The target is the bacterial UPF0102 protein IPK64_10445.

Target sequence: MPVPSRIAPRDHATRGAWAENLAAAVLTACGYACLDRRFRVPGGEIDLIVRRGDVLAFVEVKARSADGAAEPECFVGSGQRRRVRRAALAWLAAHPQPDVPSLRFDVVAVTHHGAEGGVDVRHLAGAF

Starting binder sequence: MRKLYRSLRFRFGDIVLRLTIERDYTSDAREIFKKLAEYFKEEFGEDVNPEDLEVEEEIEEEDV

Folding the sequences together gives this model.
């Protein structure tokens, strides 16, 4: 009996948010605590901020279709790197970490293969 | 330096989810599946029977 694929978002306007939700669920399933999402300051933004043990990771989520990828899944341009790092500094200033964790900058690439296809989620720790 | 990754594949009928994550000594694939099944139930209303799930694990090496 076929079960319709239910991984794809119900509308295309929410595809990016859906990828972030899935990325957060995957990281949580892998033992990360999700500390913040869509943190924004002037000149900076971070999709997910997660922690597991002594690692605090600032995560860029890249959502893409398998048939139209324009960039390698791990690519984060210099401008986006600066924006993430600016936001990370602002977040740390607002959320003191007295146990002084190791900081890491990650990519989670979410590749969708169509409405009835599968989804690939790749967590690239320390990608940038 | 070499990094070791795990590729986990979860199948629910015609739905395939592939995860490529850093190797993690404390994470069991069945535990990861259980947490994701809860997420899928809450987000999509999908009931997933763990006994009907096939898990395939592969180890990847990355030279970066």
């Amino acid at each position: 009996m076929p079960v319709p694929s239910r991984i794809a978002p119900r509308d295309h306007a929410t595809r990016g948010a859906w990828a972030e939700n899935l990325a957060a669920a995957v990281l949580t399933a892998c033992g990360y605590a999700c500390l913040d999402r869509r943190f924004r300051v002037p000149g900076g933004e971070i999709d997910l901020i997660v922690r597991r043990g002594d690692v605090l990771a600032f995560v860029e989520v890249k959502a893409r279709s398998a048939d139209g990828a324009a960039e390698p899944e791990c690519f984060v341009g210099s401008g986006q790197r600066r924006r993430v790092r600016r936001a990370a500094l602002a977040w740390l200033a607002a959320h003191p970490q007295p146990d002084v964790p190791s900081l890491r900058f990650d990519v989670v690439a979410v590749t969708h293969h169509g409405a009835e296809g599968g989804v690939d989620v790749r967590h690239l720790a320390g990608a940038f | 330096m070499r990094k070791l990754y795990r590729s986990l594949r979860f199948r629910f009928g015609d739905i395939v989810l592939r995860l490529t994550i850093e190797r993690d000594y404390t994470s069991d694939a069945r535990e990861i599946f259980k947490k994701l099944a809860e997420y899928f139930k809450e987000e999509f209303g999908e009931d997933v029977n763990p006994e009907d799930l096939e898990v395939e694990e592969e180890i990847e090496e990355e030279d970066v």

All structures and binding effects here are computed predictions, untested by experiment.

The binder's helix residue L36 rests against the target's A25, V26 and A29. Does L36G compromise recognition of the target? Yes, predicted recognition suffers badly. The mutant cannot be placed on the target with confidence. Glycine probably leaves a hole over this hydrophobic patch and may also loosen the helix. The starting design remains the template, the best design so far and the one that receives the next mutation.

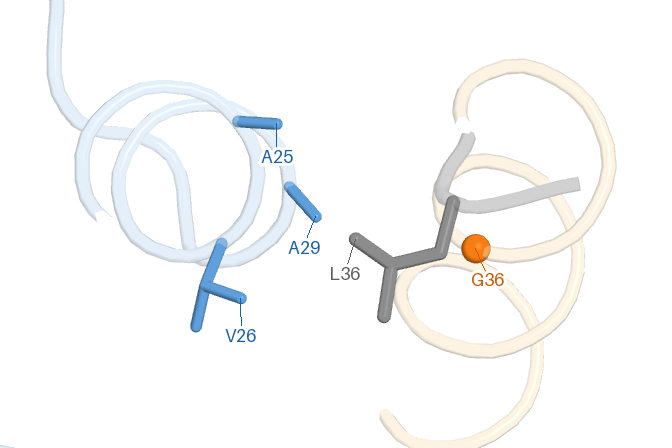
L36G beside the target's A25, V26 and A29, with the old side chain in gray, the new one in orange and target residues in blue. Here and below, any dashes link polar atoms that lie close in one sampled model; some don't hold up in repeat predictions, and the text doesn't count them.

The binder's Y25 has no lasting contact with the target, while its F44 lies against the target's R6, I7 and W18. Does combining Y25D with F44D improve binding? Yes, the model says it does. D25 takes over a salt bridge to the target's R52 from the binder's D24. D44 forms a salt bridge with the target's R6 and hydrogen bonds to S5 and the nearby backbone. The binder's S27 also gains hydrogen bonds to the target's R52 and C30 backbone. Pairing acids with arginines plausibly helps, though neither mutation can be credited alone. Both enter the template.

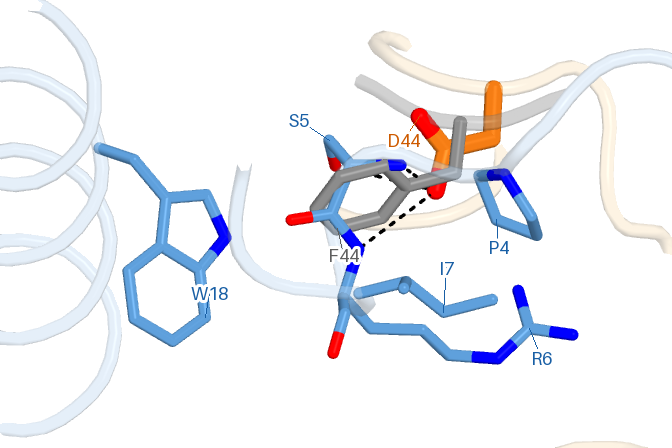
F44D with the target's P4, S5, R6, I7 and W18.

The binder's strand residue R18 makes backbone hydrogen bonds with the target's V119 and V121 and leans on D120. What verdict would you give R18I? Unfavourable; predicted binding goes down. Isoleucine keeps all those contacts, so they do not explain the drop. A positive charge may simply be a better neighbour for the acidic D120. The template keeps R18.

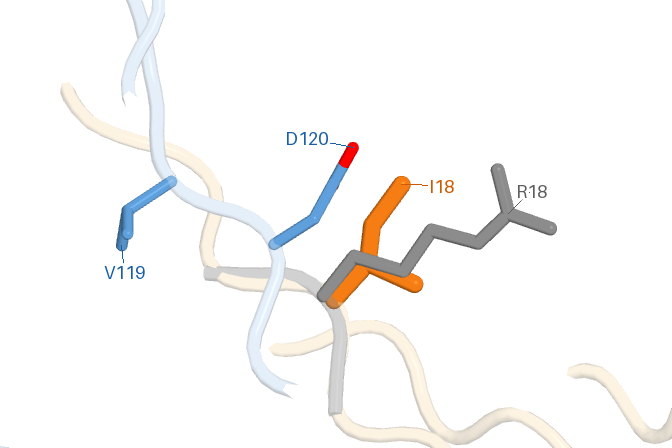
R18I near the target's V119 and D120.

The binder's S27 touches the target's C30 and hydrogen bonds to its backbone and to R52, while the binder's Y39 sits on the target's A25. Could you order S27A with Y39W without worrying about losing binding? No, binding is expected to drop. A27 still touches C30 but loses both hydrogen bonds. W39 spreads over the target's N21, L22 and A25, while the binder's F40 loses contact with L22. Either the missing hydroxyl or crowding by the larger ring could be responsible, and neither mutation is kept.

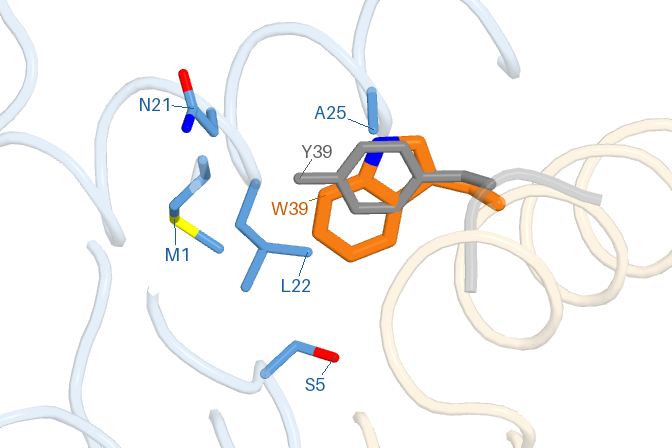
Y39W with the target's N21, L22 and A25, along with M1 and S5.

The template's D44 contacts the target's P4, S5 and R6, with hydrogen bonds and a salt bridge among those interactions. Does D44Y compromise recognition? No, modelled recognition improves. Y44 gives up the salt bridge, lies against the target's R6 and I7, and hydrogen bonds to W18. Tyrosine seems to combine the ring packing of the original phenylalanine with a useful polar group, so a negative charge is apparently unnecessary here. This mutant becomes the template.

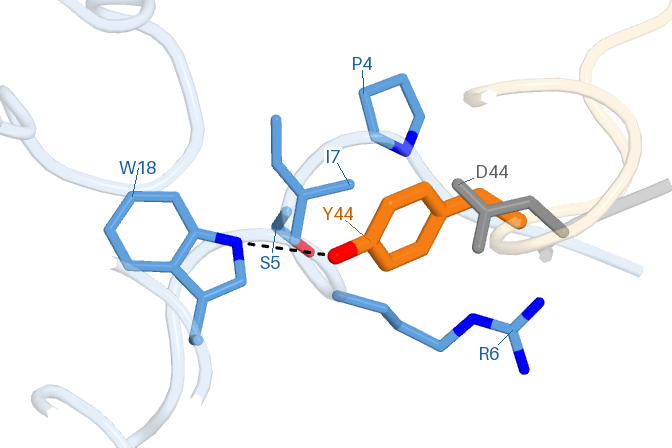
D44Y among the target's P4, S5, R6, I7 and W18.

On the binder's helix, K35 touches the target's A29, and Y39 now covers L22 and A25. Does K35F together with Y39F improve binding? No, the pair is predicted to make it worse. F35 reaches the target's A25, T28 and A29, and F39 adds N21. However, the binder shifts, its S27 loses the target's C30 and R52, and its I32 also leaves C30. The extra packing may come at the expense of the neighbouring fit, though the blame cannot be divided between the mutations. The template stands.

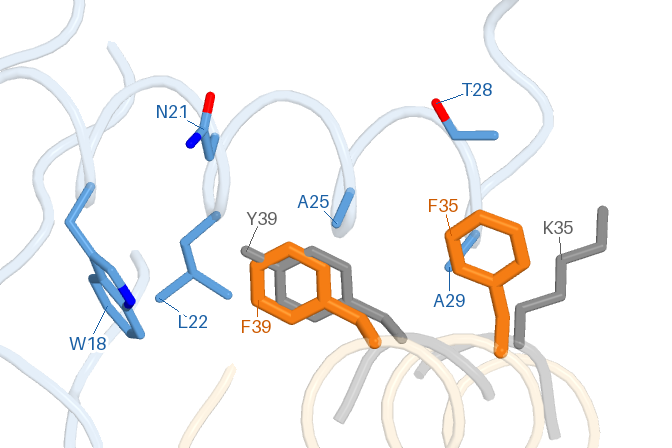
Y39F and K35F facing the target's W18, N21, L22, A25, T28 and A29.

What verdict would you give Y39M, which replaces the binder's ring over the target's L22 and A25 with a flexible chain? Strongly unfavourable; computed binding falls sharply. M39 touches A25 and T28 but no longer L22. Methionine is hydrophobic, yet it probably cannot cover this stretch of the target's helix as the broad tyrosine ring does. Y39 stays.

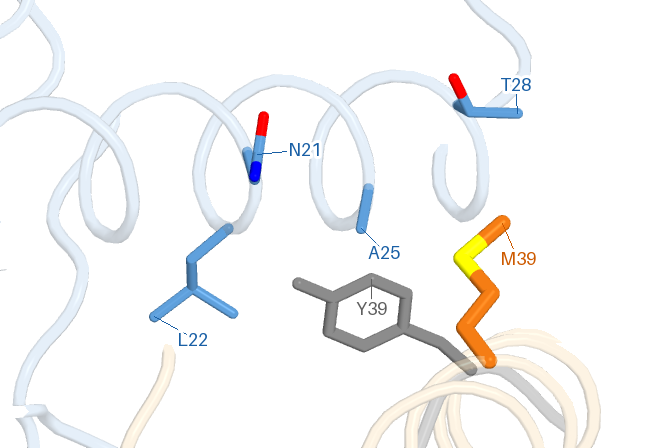
Y39M opposite the target's N21, L22, A25 and T28.

Next along the binder's helix, F40 also presses on the target's L22. Is F40L safe to order if you want to preserve binding? No, a large loss is predicted. L40 loses L22 and only grazes the target's I7. The smaller side chain probably lacks the reach to fill this space, so the template retains phenylalanine.

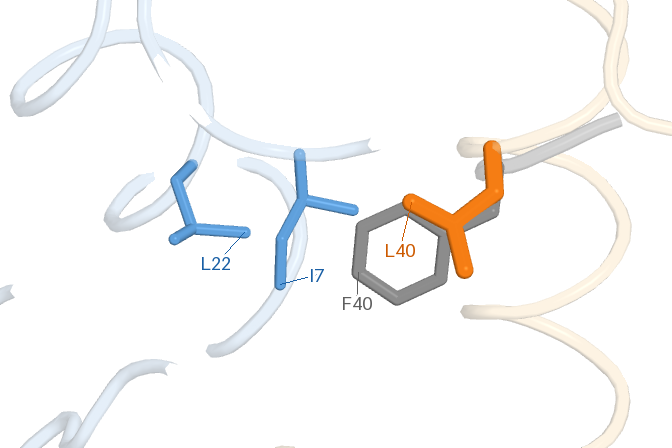
F40L with the target's I7 and L22.

The binder's L36 still sits over the target's A25, V26 and A29. Does L36M compromise recognition? No, recognition is predicted to improve. M36 touches the same residues. Elsewhere, the binder's L17 gains contact with the target's V121, its E22 hydrogen bonds to the backbone of the target's A125, and its R18 no longer sits close to the target's like-charged R122. Methionine may supply the bulk that glycine lacked while flexing enough to let the interface settle. M36 joins the template.

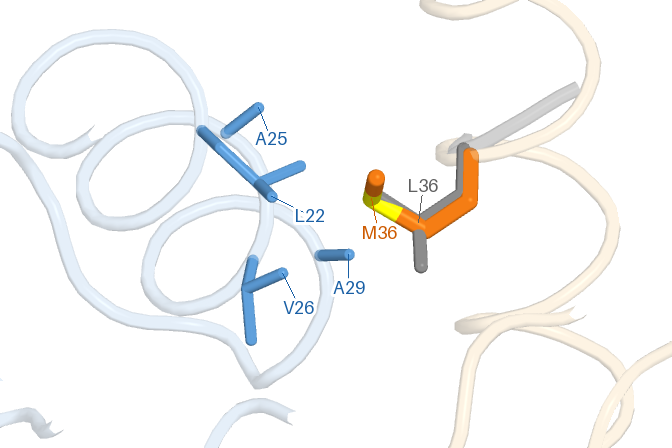
L36M against the target's L22, A25, V26 and A29.

The binder's V16 pairs with the target's V119 through backbone hydrogen bonding. Does V16N improve binding? No, modelled binding gets worse. N16 keeps the pairing, although the binder's E22 loses its hydrogen bond to the target's A125. The local contacts offer no explanation, but asparagine generally favours strands less than valine does and may make this one less stable. V16 is retained.

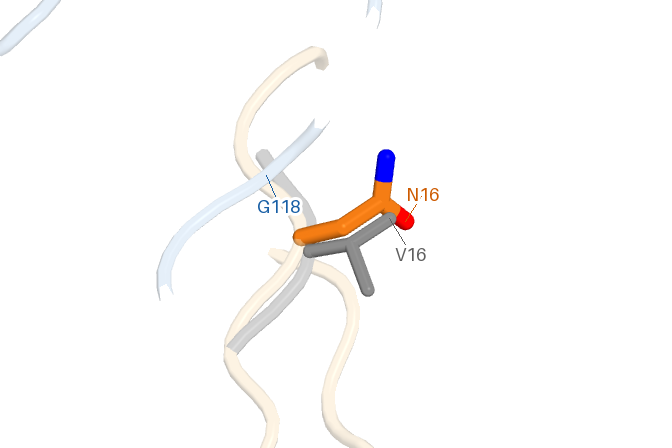
V16N beside the target's G118.

The binder's I15 lies against the target's R6 and I7. What verdict would you give I15V? Unfavourable; binding is expected to go down. V15 loses R6 and scarcely reaches I7, and the hydrogen bond from the binder's E22 is again absent. Valine suits a strand, but it is one carbon smaller, and that extra reach seems to matter. The template is unchanged.

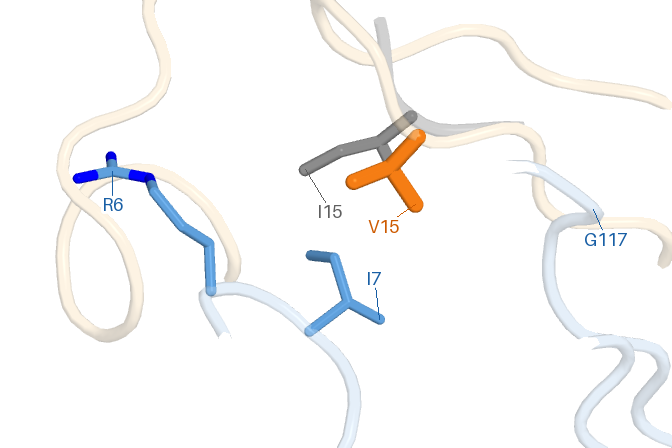
I15V near the target's R6, I7 and G117.

The binder's L17 nestles against V119 and V121 on the target's strand. Can you order L17I without fear of losing binding? No, predicted binding drops steeply. I17 only brushes the two valines, and other contacts slip, including that of the binder's Y39 with the target's L22. Isoleucine has the same atoms as leucine but branches closer to the backbone, which probably puts its bulk out of reach of the valines. L17 stays.

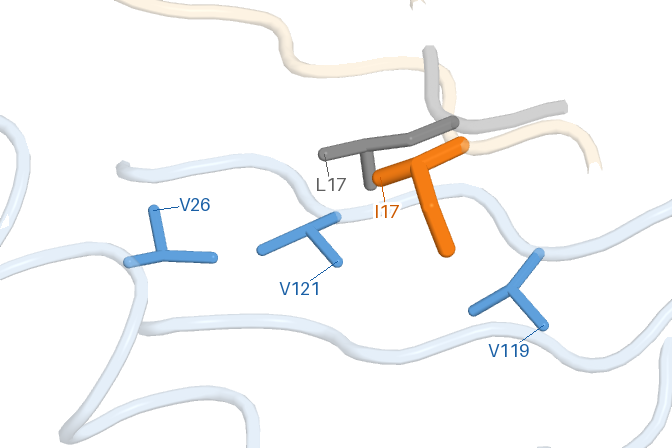
L17I with the target's V26, V119 and V121.

Does Y39V, at the binder position covering the target's L22 and A25, compromise recognition? Yes, severely so in the model. V39 keeps only A25. Like methionine, it leaves this position without a contact to L22, and it is also a poor helix former. Covering L22 may be necessary without being sufficient, since tryptophan and phenylalanine both reached it in double mutants that still fared worse. The template keeps tyrosine.

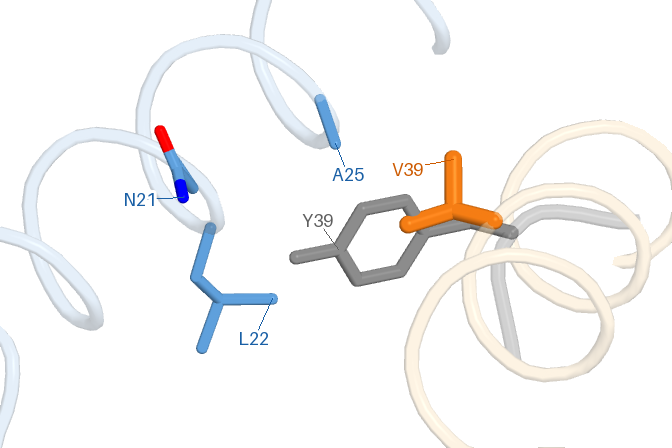
Y39V facing the target's N21, L22 and A25.

Returning to the binder's L17 and its contacts with the target's V119 and V121, does L17M improve binding? No, the predicted effect is roughly neutral. M17 holds both valines and adds the target's V26. Like leucine, methionine has no branch next to the backbone, which may be why it fits where isoleucine did not. The added contact brings no clear benefit, so L17 remains.

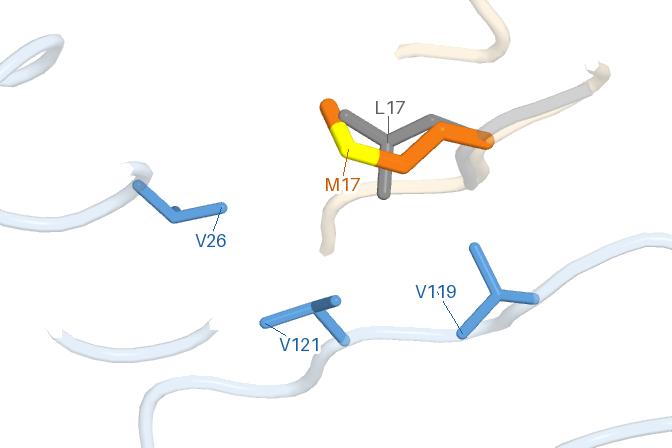
L17M among the target's V26, V119 and V121.

The binder's R18 still pairs with the target's V119 and V121 and touches D120, whereas its E57 has no persistent target contact. What verdict would you give R18I with E57D? Unfavourable; computed binding declines. I18 preserves the local contacts and D57 makes no steady ones. The binder's E22 loses its hydrogen bond, and its E62 comes near the target's like-charged E73, although its K3 and T20 gain hydrogen bonds. R18I was unfavourable alone on an earlier template, so it is the likelier cause. Neither mutation is carried forward.

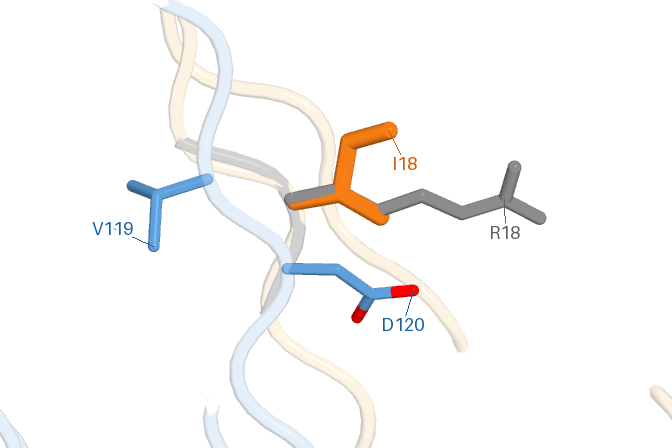
R18I alongside the target's V119 and D120.

On the binder's first strand, Y5 rests on the target's L124. Could you order Y5E and count on keeping binding? No, binding is expected to fall a long way. E5 leaves L124 and forms a salt bridge with the target's R122, while the binder's E60 loses its own bridge to that arginine. The mutant apparently gives up hydrophobic packing only to exchange one salt bridge for another. Y5 stays.

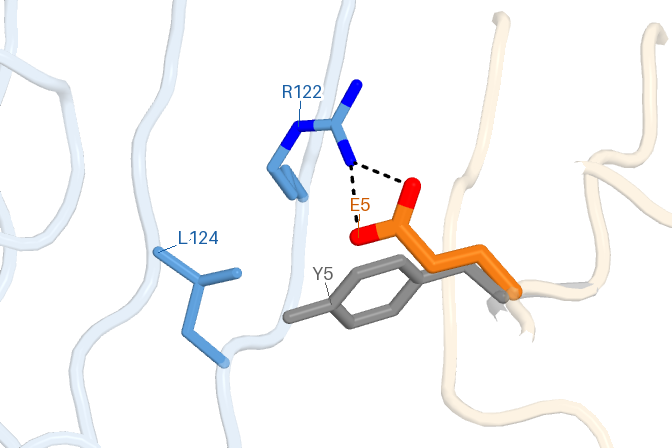
Y5E with the target's R122 and L124.

The best design overall is the template carrying Y25D, L36M and F44Y, the last reached by way of aspartate. It is predicted to bind far better than the starting design, with a confidently modelled interface.

Final binder sequence: MRKLYRSLRFRFGDIVLRLTIERDDTSDAREIFKKMAEYFKEEYGEDVNPEDLEVEEEIEEEDV

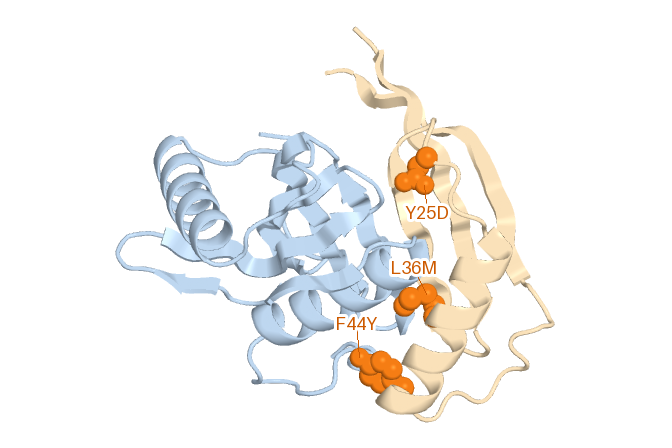
The whole final complex, with the target in pale blue, the binder in pale orange and side chains that differ from the start as orange spheres.

For this target, the predictions favour a binder strand whose V16, R18 and T20 pair with the backbone of the target's V119, V121 and H123. Along that strand, they prefer isoleucine at 15, valine at 16, leucine or methionine at 17 and arginine at 18. The binder's helix should cover the target's L22, A25, V26 and A29, with methionine at 36, tyrosine at 39 and phenylalanine at 40. Tyrosine also does best at binder position 44, where it both packs and hydrogen bonds, and beats glutamate at position 5, over the target's L124.

Around this core, the favoured design sets D25 and S27 against the target's R52, E46 against R6, and E60 and E62 against R122, though their separate contributions are unresolved. The predictions argue against shrinking the hydrophobic side chains that carry the interface, branching next to the backbone at binder position 17, and trading a well-packed ring for a charge whose partner is already engaged.